The target is an SMI1/KNR4 family protein.

Target sequence: MTEARLPPGWTLQRVRDVSGDREALPLGPDRAVKWVGGGGLPEELRPEIVLGFHGLCLVKPVDDDDWYMGSLYDDGDIDCWSVYADLHGALRGL

Starting minibinder: SAVEELIRVIDEQEELLKEIGPSLTVEQAARIVALRDRYSELREKVHDEVDPETLVRLRAARATVIAPLMRRVRENPEVEALLNQ

Modelled complex:
Amino acid sequence: MTEARLPPGWTLQRVRDVSGDREALPLGPDRAVKWVGGGGLPEELRPEIVLGFHGLCLVKPVDDDDWYMGSLYDDGDIDCWSVYADLHGALRGL
Amino acid sequence: SAVEELIRVIDEQEELLKEIGPSLTVEQAARIVALRDRYSELREKVHDEVDPETLVRLRAARATVIAPLMRRVRENPEVEALLNQ
């Protein structure tokens, strides 16, 4: 089951408070996500957690401790172009 | 202020996206990467001093320009080396 999830230790209210987006939402992870922010060919990411912030999103991939920031398109696909070491920093960087 | 500088970065990204023709130059690619990084640098400085409504508008504007710009850099093999720093 690939339902929308929040990371352990975080509530939706905390996500909203830290980001400053009162409408932030967890999104389903079953979507195409690519890393386009580094050198080399675009890499496919395997999302575990996706958080939505109006046109931006944060993605936590499986087997990767980093949080990726990206653009959420109308079709549900995501291109990520920045990376952060933890969720708090990523939320503050939105 | 740092907020005014963030707005300027987004404006420059919008202008650059309009300026890029069929071929991307090395200078344009370097500027795309520099503007992405400049935003992140500035964003850390405005941490607690920007009202939430201004942040929402900045985020929406950034979301429309950043991924198209990064795709242009990665579609051009001659400039991929700039992204390996």

All structures and outcomes here are computed rather than measured, with binding predicted from a model's assessment of the interface.

## Candidate 1: Y39R

Changing the binder's Y39 to arginine, in helix 2, decreases predicted affinity. The tyrosine only grazes the target's G93 and L94, while the arginine hydrogen-bonds to the G93 backbone. However, the binder's nearby R43 loses its bonds to the target backbone at R92 and L94, so the arginines may be competing in this setting. The starting design remains the baseline, the best so far and the one each change is made on.

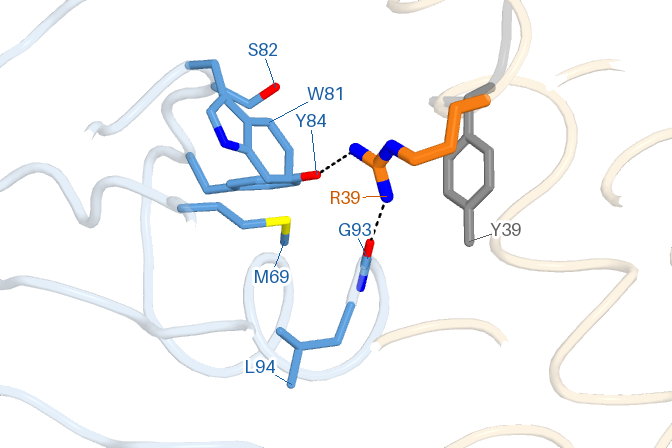
Y39R near the target's W81, G93 and L94, with the old side chain in gray, the new one in orange and target residues in blue. In every panel, a dashed line is a polar contact in that particular model; the text goes by what most predictions agree on, which may be fewer bonds.

## Candidate 2: M70Q and R71E

With M70Q and R71E in helix 3, the candidate scores below the baseline. Glutamine rests against the target's W81 as methionine does, and glutamate makes fuller contact with the target's Y73. Elsewhere, the binder's R36 and H47 lose hydrogen bonds to the target. Those losses may explain the drop, but neither change can be singled out.

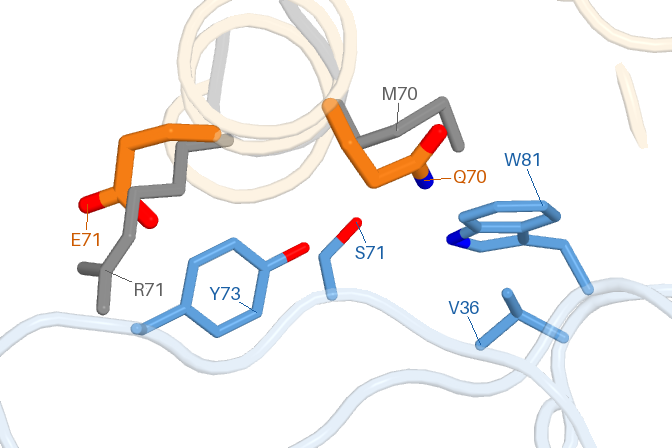
M70Q and R71E near the target's Y73 and W81, with the old binder laid onto the new pose.

## Candidate 3: R43L

R43L, in helix 2, leaves predicted affinity about the same. Leucine stays against the target's G93 but cannot reproduce arginine's hydrogen bonds to the R92 and L94 backbone. Either those bonds contribute little, or a new contact between the binder's P52 and the target's G20 compensates. A tie is not carried forward.

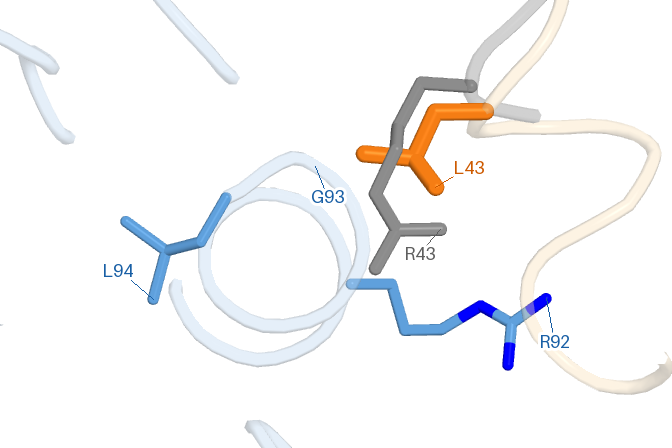
R43L beside the target's R92, G93 and L94.

## Candidate 4: Y39W

Y39W scores about level with the baseline. Like tyrosine, the larger ring only brushes the target's G93 and L94, so the extra aromatic surface appears to go unused. The binder gains contacts through V56 and A67, while its R36 loses a bond to the target's G37.

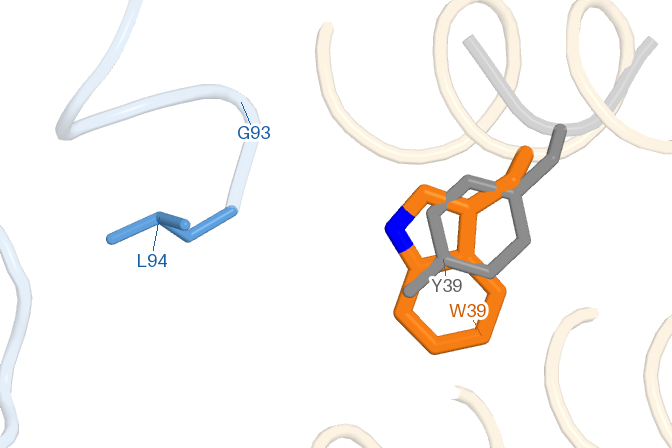
Y39W beside the target's G93 and L94.

## Candidate 5: R43H and R71F

Together, R43H and R71F make a poorer predicted binder. Histidine keeps arginine's hydrogen bonds to the target backbone at R92 and L94, and phenylalanine skims the target's Y73 just as R71 does. The contacts do not explain the decline.

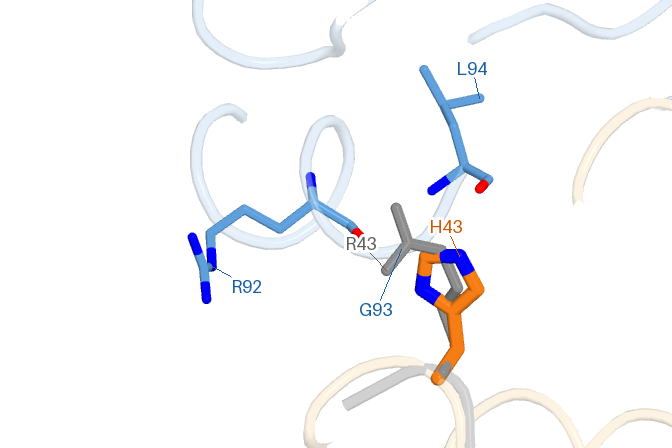
R43H next to the target's R92, G93 and L94.

## Candidate 6: R36W and R43L

Pairing R36W with R43L in helix 2 decreases predicted affinity. Tryptophan still lies against the target's W81 but gives up arginine's bonds to the G37 and W81 backbone, and leucine hardly reaches the target's R92 to L94 stretch.

The binder also shifts, gaining a salt bridge from its E44 to the target's R92 while its I66 and R74 come away from the target's W81 and V36. Since R43L alone is neutral, the likely cause is R36W or the combination.

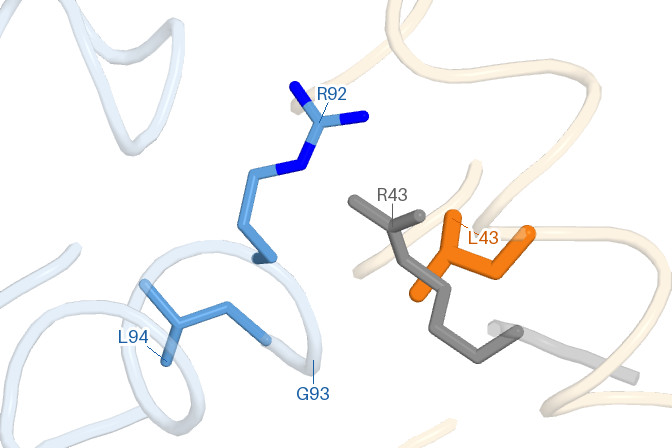
R43L with the target's R92, G93 and L94.

## Candidate 7: A63Q

By the model, A63Q in helix 3 is about as likely to bind as the baseline. Alanine scarcely meets the target's L56, whereas glutamine leans on it and hydrogen-bonds to the target's H54 backbone. A polar group must shed water to form such a bond, which may cancel the gain.

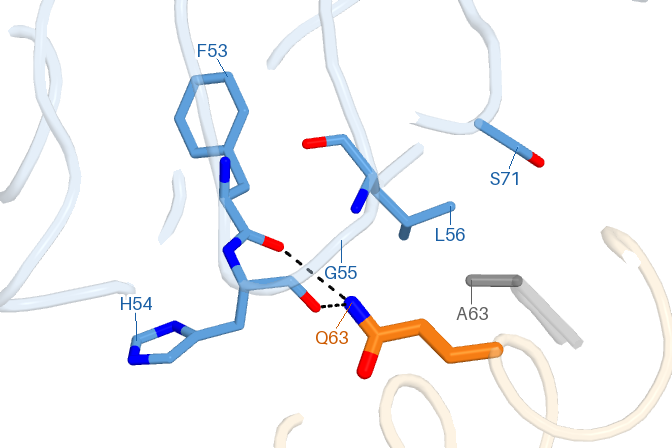
A63Q among the target's H54, G55 and L56.

## Candidate 8: R59V and A67Y

The helix 3 changes R59V and A67Y put the candidate far below the baseline. In the baseline, R59 bonds to the target backbone at S19 and L94 and lies along L56 and L94, while A67 sits lightly by the target's S71 and Y73. The model cannot place the changed binder reliably, so its contacts are unknown. Valine may be too short, tyrosine too bulky, or both.

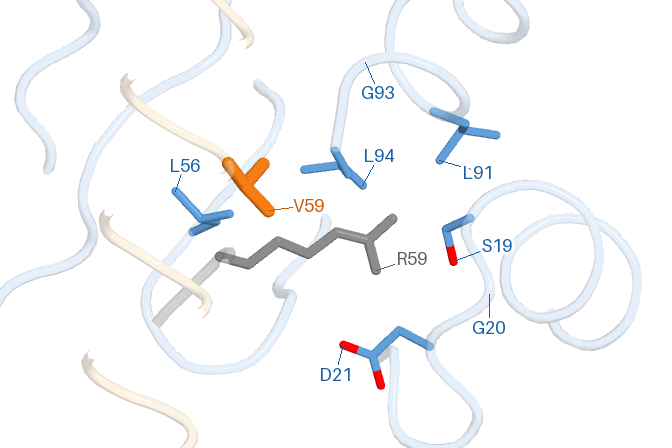
R59V with the target's S19, D21, L56 and L94.

## Candidate 9: R36L

R36L makes the design less likely to bind, by the model. Arginine lies against the target's W81 and hydrogen-bonds to the backbone there and at G37, but leucine finds no lasting contact. Together with candidate 6, this suggests that the site favors a long side chain with a hydrogen-bonding tip over a hydrophobic one.

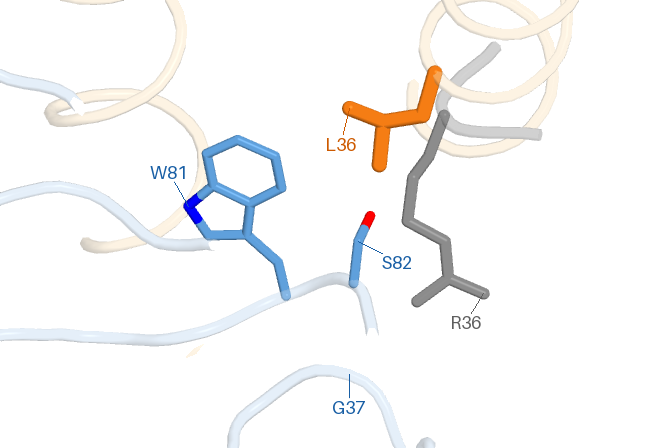
R36L near the target's G37, W81 and S82.

## Candidate 10: D48K and R71Y

Predicted affinity decreases with D48K in helix 2 and R71Y in helix 3. Tyrosine engages the target more than R71 does, touching V36 and hydrogen-bonding to D79. Lysine, though, breaks the salt bridge from the binder's D48 to the target's R92, and the binder's R36 loses its bond to the target's G37. The charge reversal is a plausible cause, although it is not tested alone.

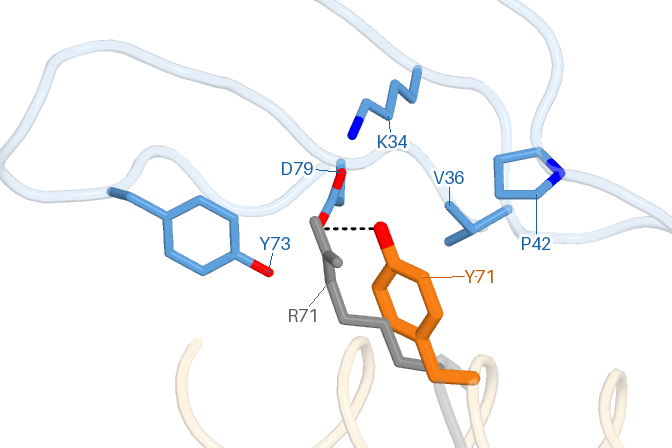
R71Y among the target's V36, Y73 and D79.

## Candidate 11: R43N

R43N makes no appreciable difference to predicted affinity. The shorter asparagine still reaches the target backbone, bonding to G93 and L94 instead of R92 and L94. A neutral amide apparently serves about as well as arginine here.

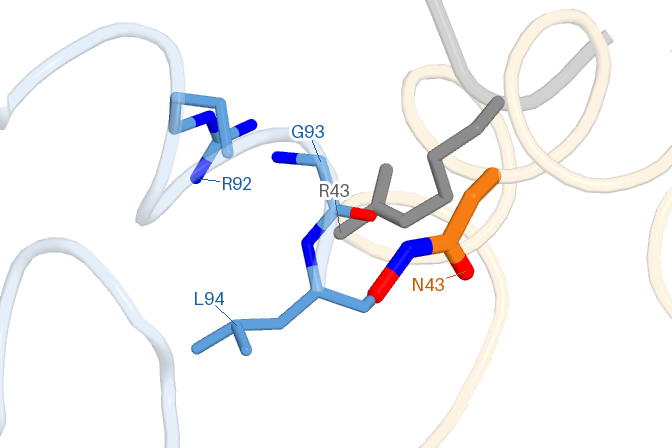
R43N alongside the target's R92, G93 and L94.

## Candidate 12: A60I

A60I, in helix 3, increases predicted affinity and becomes the new baseline. Alanine has no consistent contact with the target, but isoleucine reaches its H54, probably adding useful nonpolar contact with the ring. Knock-on effects may help too: the binder's R59 gains a salt bridge to the target's D21, and the binder's R43 settles against the target's L94.

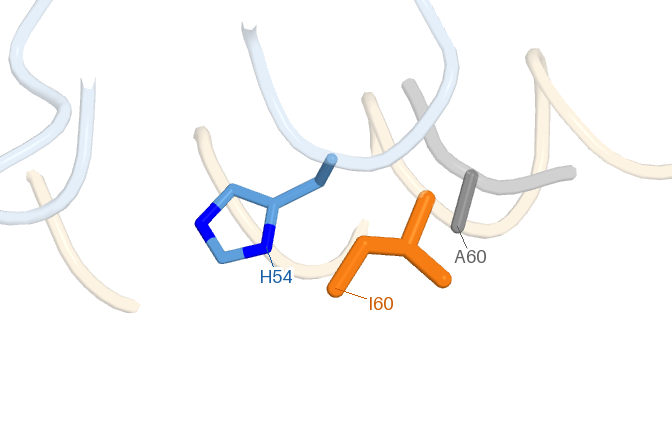
A60I beside the target's H54.

## Candidate 13: Y39R and R62F

Adding Y39R and R62F gives a better predicted binder, and both join A60I in the baseline. In helix 3, R62 touches the target's W81, whereas phenylalanine spans both L56 and W81, a hydrophobic surface well suited to an aromatic ring. R39 bonds to the target backbone at G93 and L94, where tyrosine has no stable contact.

Y39R alone lowers predicted affinity in candidate 1, which hints that R62F helps. But the baseline has since changed and R62F is not tested alone, so the gain belongs to the pair.

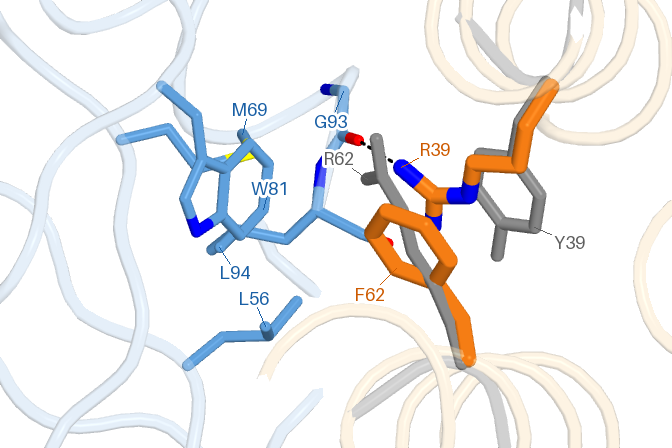
R62F and Y39R with the target's L56, W81, G93 and L94.

## Candidate 14: R59M and I66Q

With R59M and I66Q in helix 3, predicted affinity holds roughly steady. Methionine gives up arginine's hydrogen bonds and salt bridge but nestles against the target's F53, L56 and L94. Glutamine keeps isoleucine's contact with the target's W81. Reach and nonpolar contact may therefore be able to stand in for charge at binder position 59.

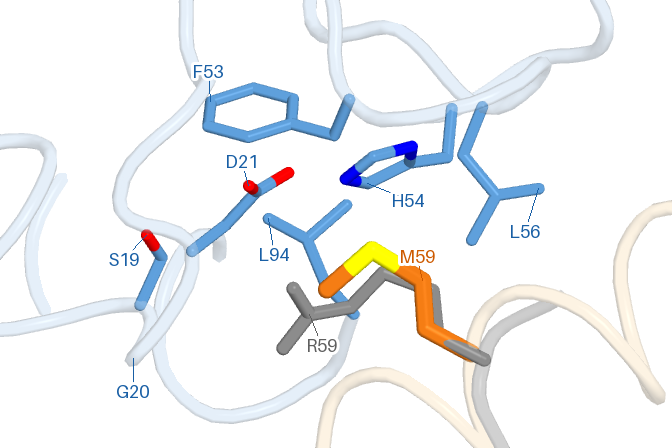
R59M among the target's D21, F53, L56 and L94.

## Candidate 15: A67R and A81E

A67R in helix 3 and A81E in helix 4 score about even with the baseline. Arginine turns a glancing contact with the target's S71 and Y73 into a fuller one, while glutamate loses alanine's faint touch on the target's G39 and G40. The effects may be small or may offset each other.

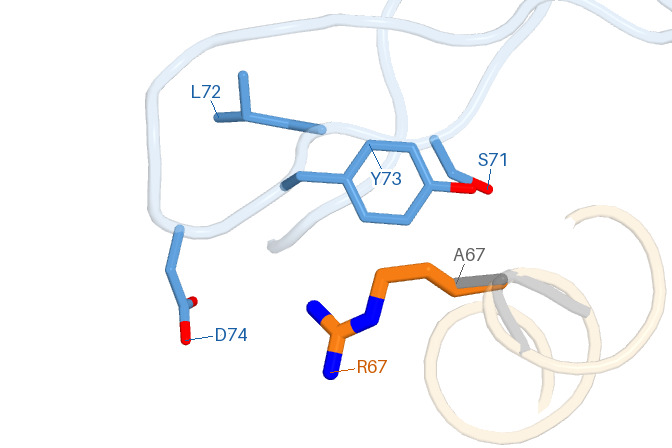
A67R near the target's S71 and Y73.

## Candidate 16: R43K

R43K scores above the baseline and is carried forward. Lysine makes the same contacts as arginine, bonding to the target backbone at R92 and L94 and resting against G93 and L94. Elsewhere, the binder's H47 gains contact with the target's S19, and the binder's R59 loses its salt bridge. The smaller charged tip may fit better beside the binder's R39, but the contacts offer no clear explanation.

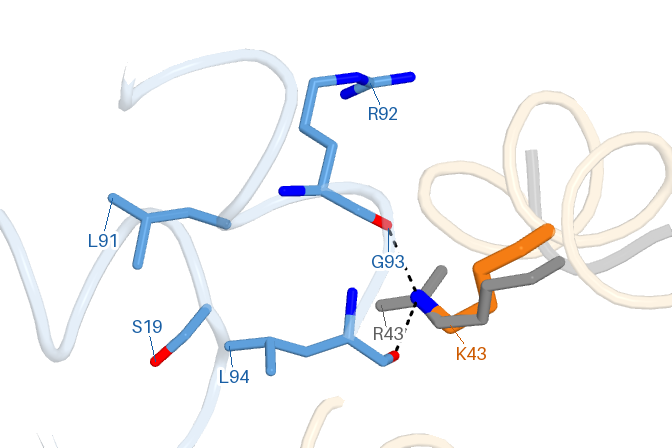
R43K with the target's S19, R92, G93 and L94.

## Candidate 17: S40E

S40E, in helix 2, sharply decreases predicted affinity. Serine only just meets the target's Y84, and glutamate adds a hydrogen bond to it. Around it, however, bonds rearrange: the binder's R39, K43 and H47 lose their links to the target backbone at G93, R92 and V18 respectively, although K43 and H47 form new ones. A negative charge next to R39 and K43 may draw them out of position.

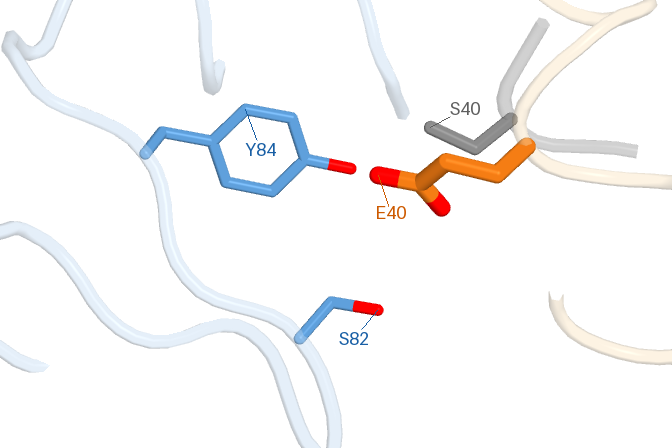
S40E beside the target's S82 and Y84.

## Candidate 18: F62I

F62I makes a far poorer predicted binder. Phenylalanine covers the target's L56 and W81, but isoleucine holds on to neither. The binder's K43 also loses its bond to the target's R92, and new contacts from the binder's A63 and A67 do not make up the difference. Hydrophobicity alone seems insufficient without the ring's reach and flat shape.

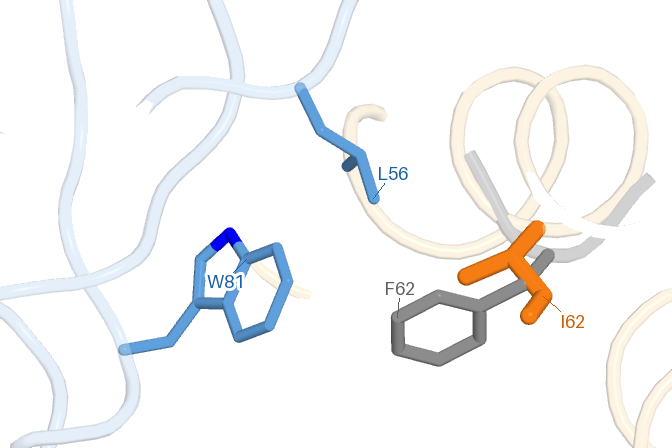
F62I near the target's L56 and W81.

## What this target wants

The best design is candidate 16, which carries Y39R, R43K, A60I and R62F. Its predicted affinity is far above that of the starting design, and its interface is modelled with confidence.

Final sequence: SAVEELIRVIDEQEELLKEIGPSLTVEQAARIVALRDRRSELKEKVHDEVDPETLVRLRIAFATVIAPLMRRVRENPEVEALLNQ

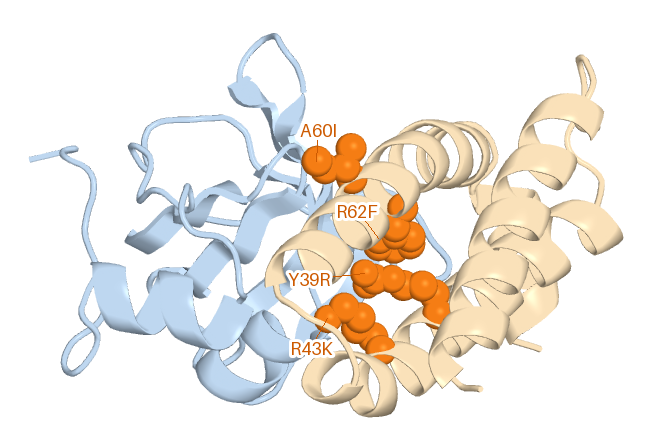
The whole final complex, with the target in pale blue, the binder in pale orange and the side chains that differ from the start as orange spheres.

Along binder helix 2, the predictions favor long hydrogen-bond donors facing exposed target backbone: R36 at the target's W81, and R39 and K43 at its R92 to L94 stretch. Position 43 tolerates several side chains, with lysine scoring best, while R39 is supported only alongside I60 and F62. The binder's H47 and acidic D48 engage the target's R92.

Along helix 3, they favor side chains with enough reach for nonpolar contact: isoleucine at 60 for the target's H54, an aromatic ring at 62 for its L56 and W81, and probably a long residue such as arginine or methionine at 59. The binder's I66 and M70 also cover that tryptophan.

The predictions argue against hydrophobic replacements at binder position 36, glutamate at 40, a shorter branched residue at 62 and, less certainly, a charge reversal at 48 or the pairing of R59V with A67Y. They also give little reason to add a hydrogen bond that disturbs those around it.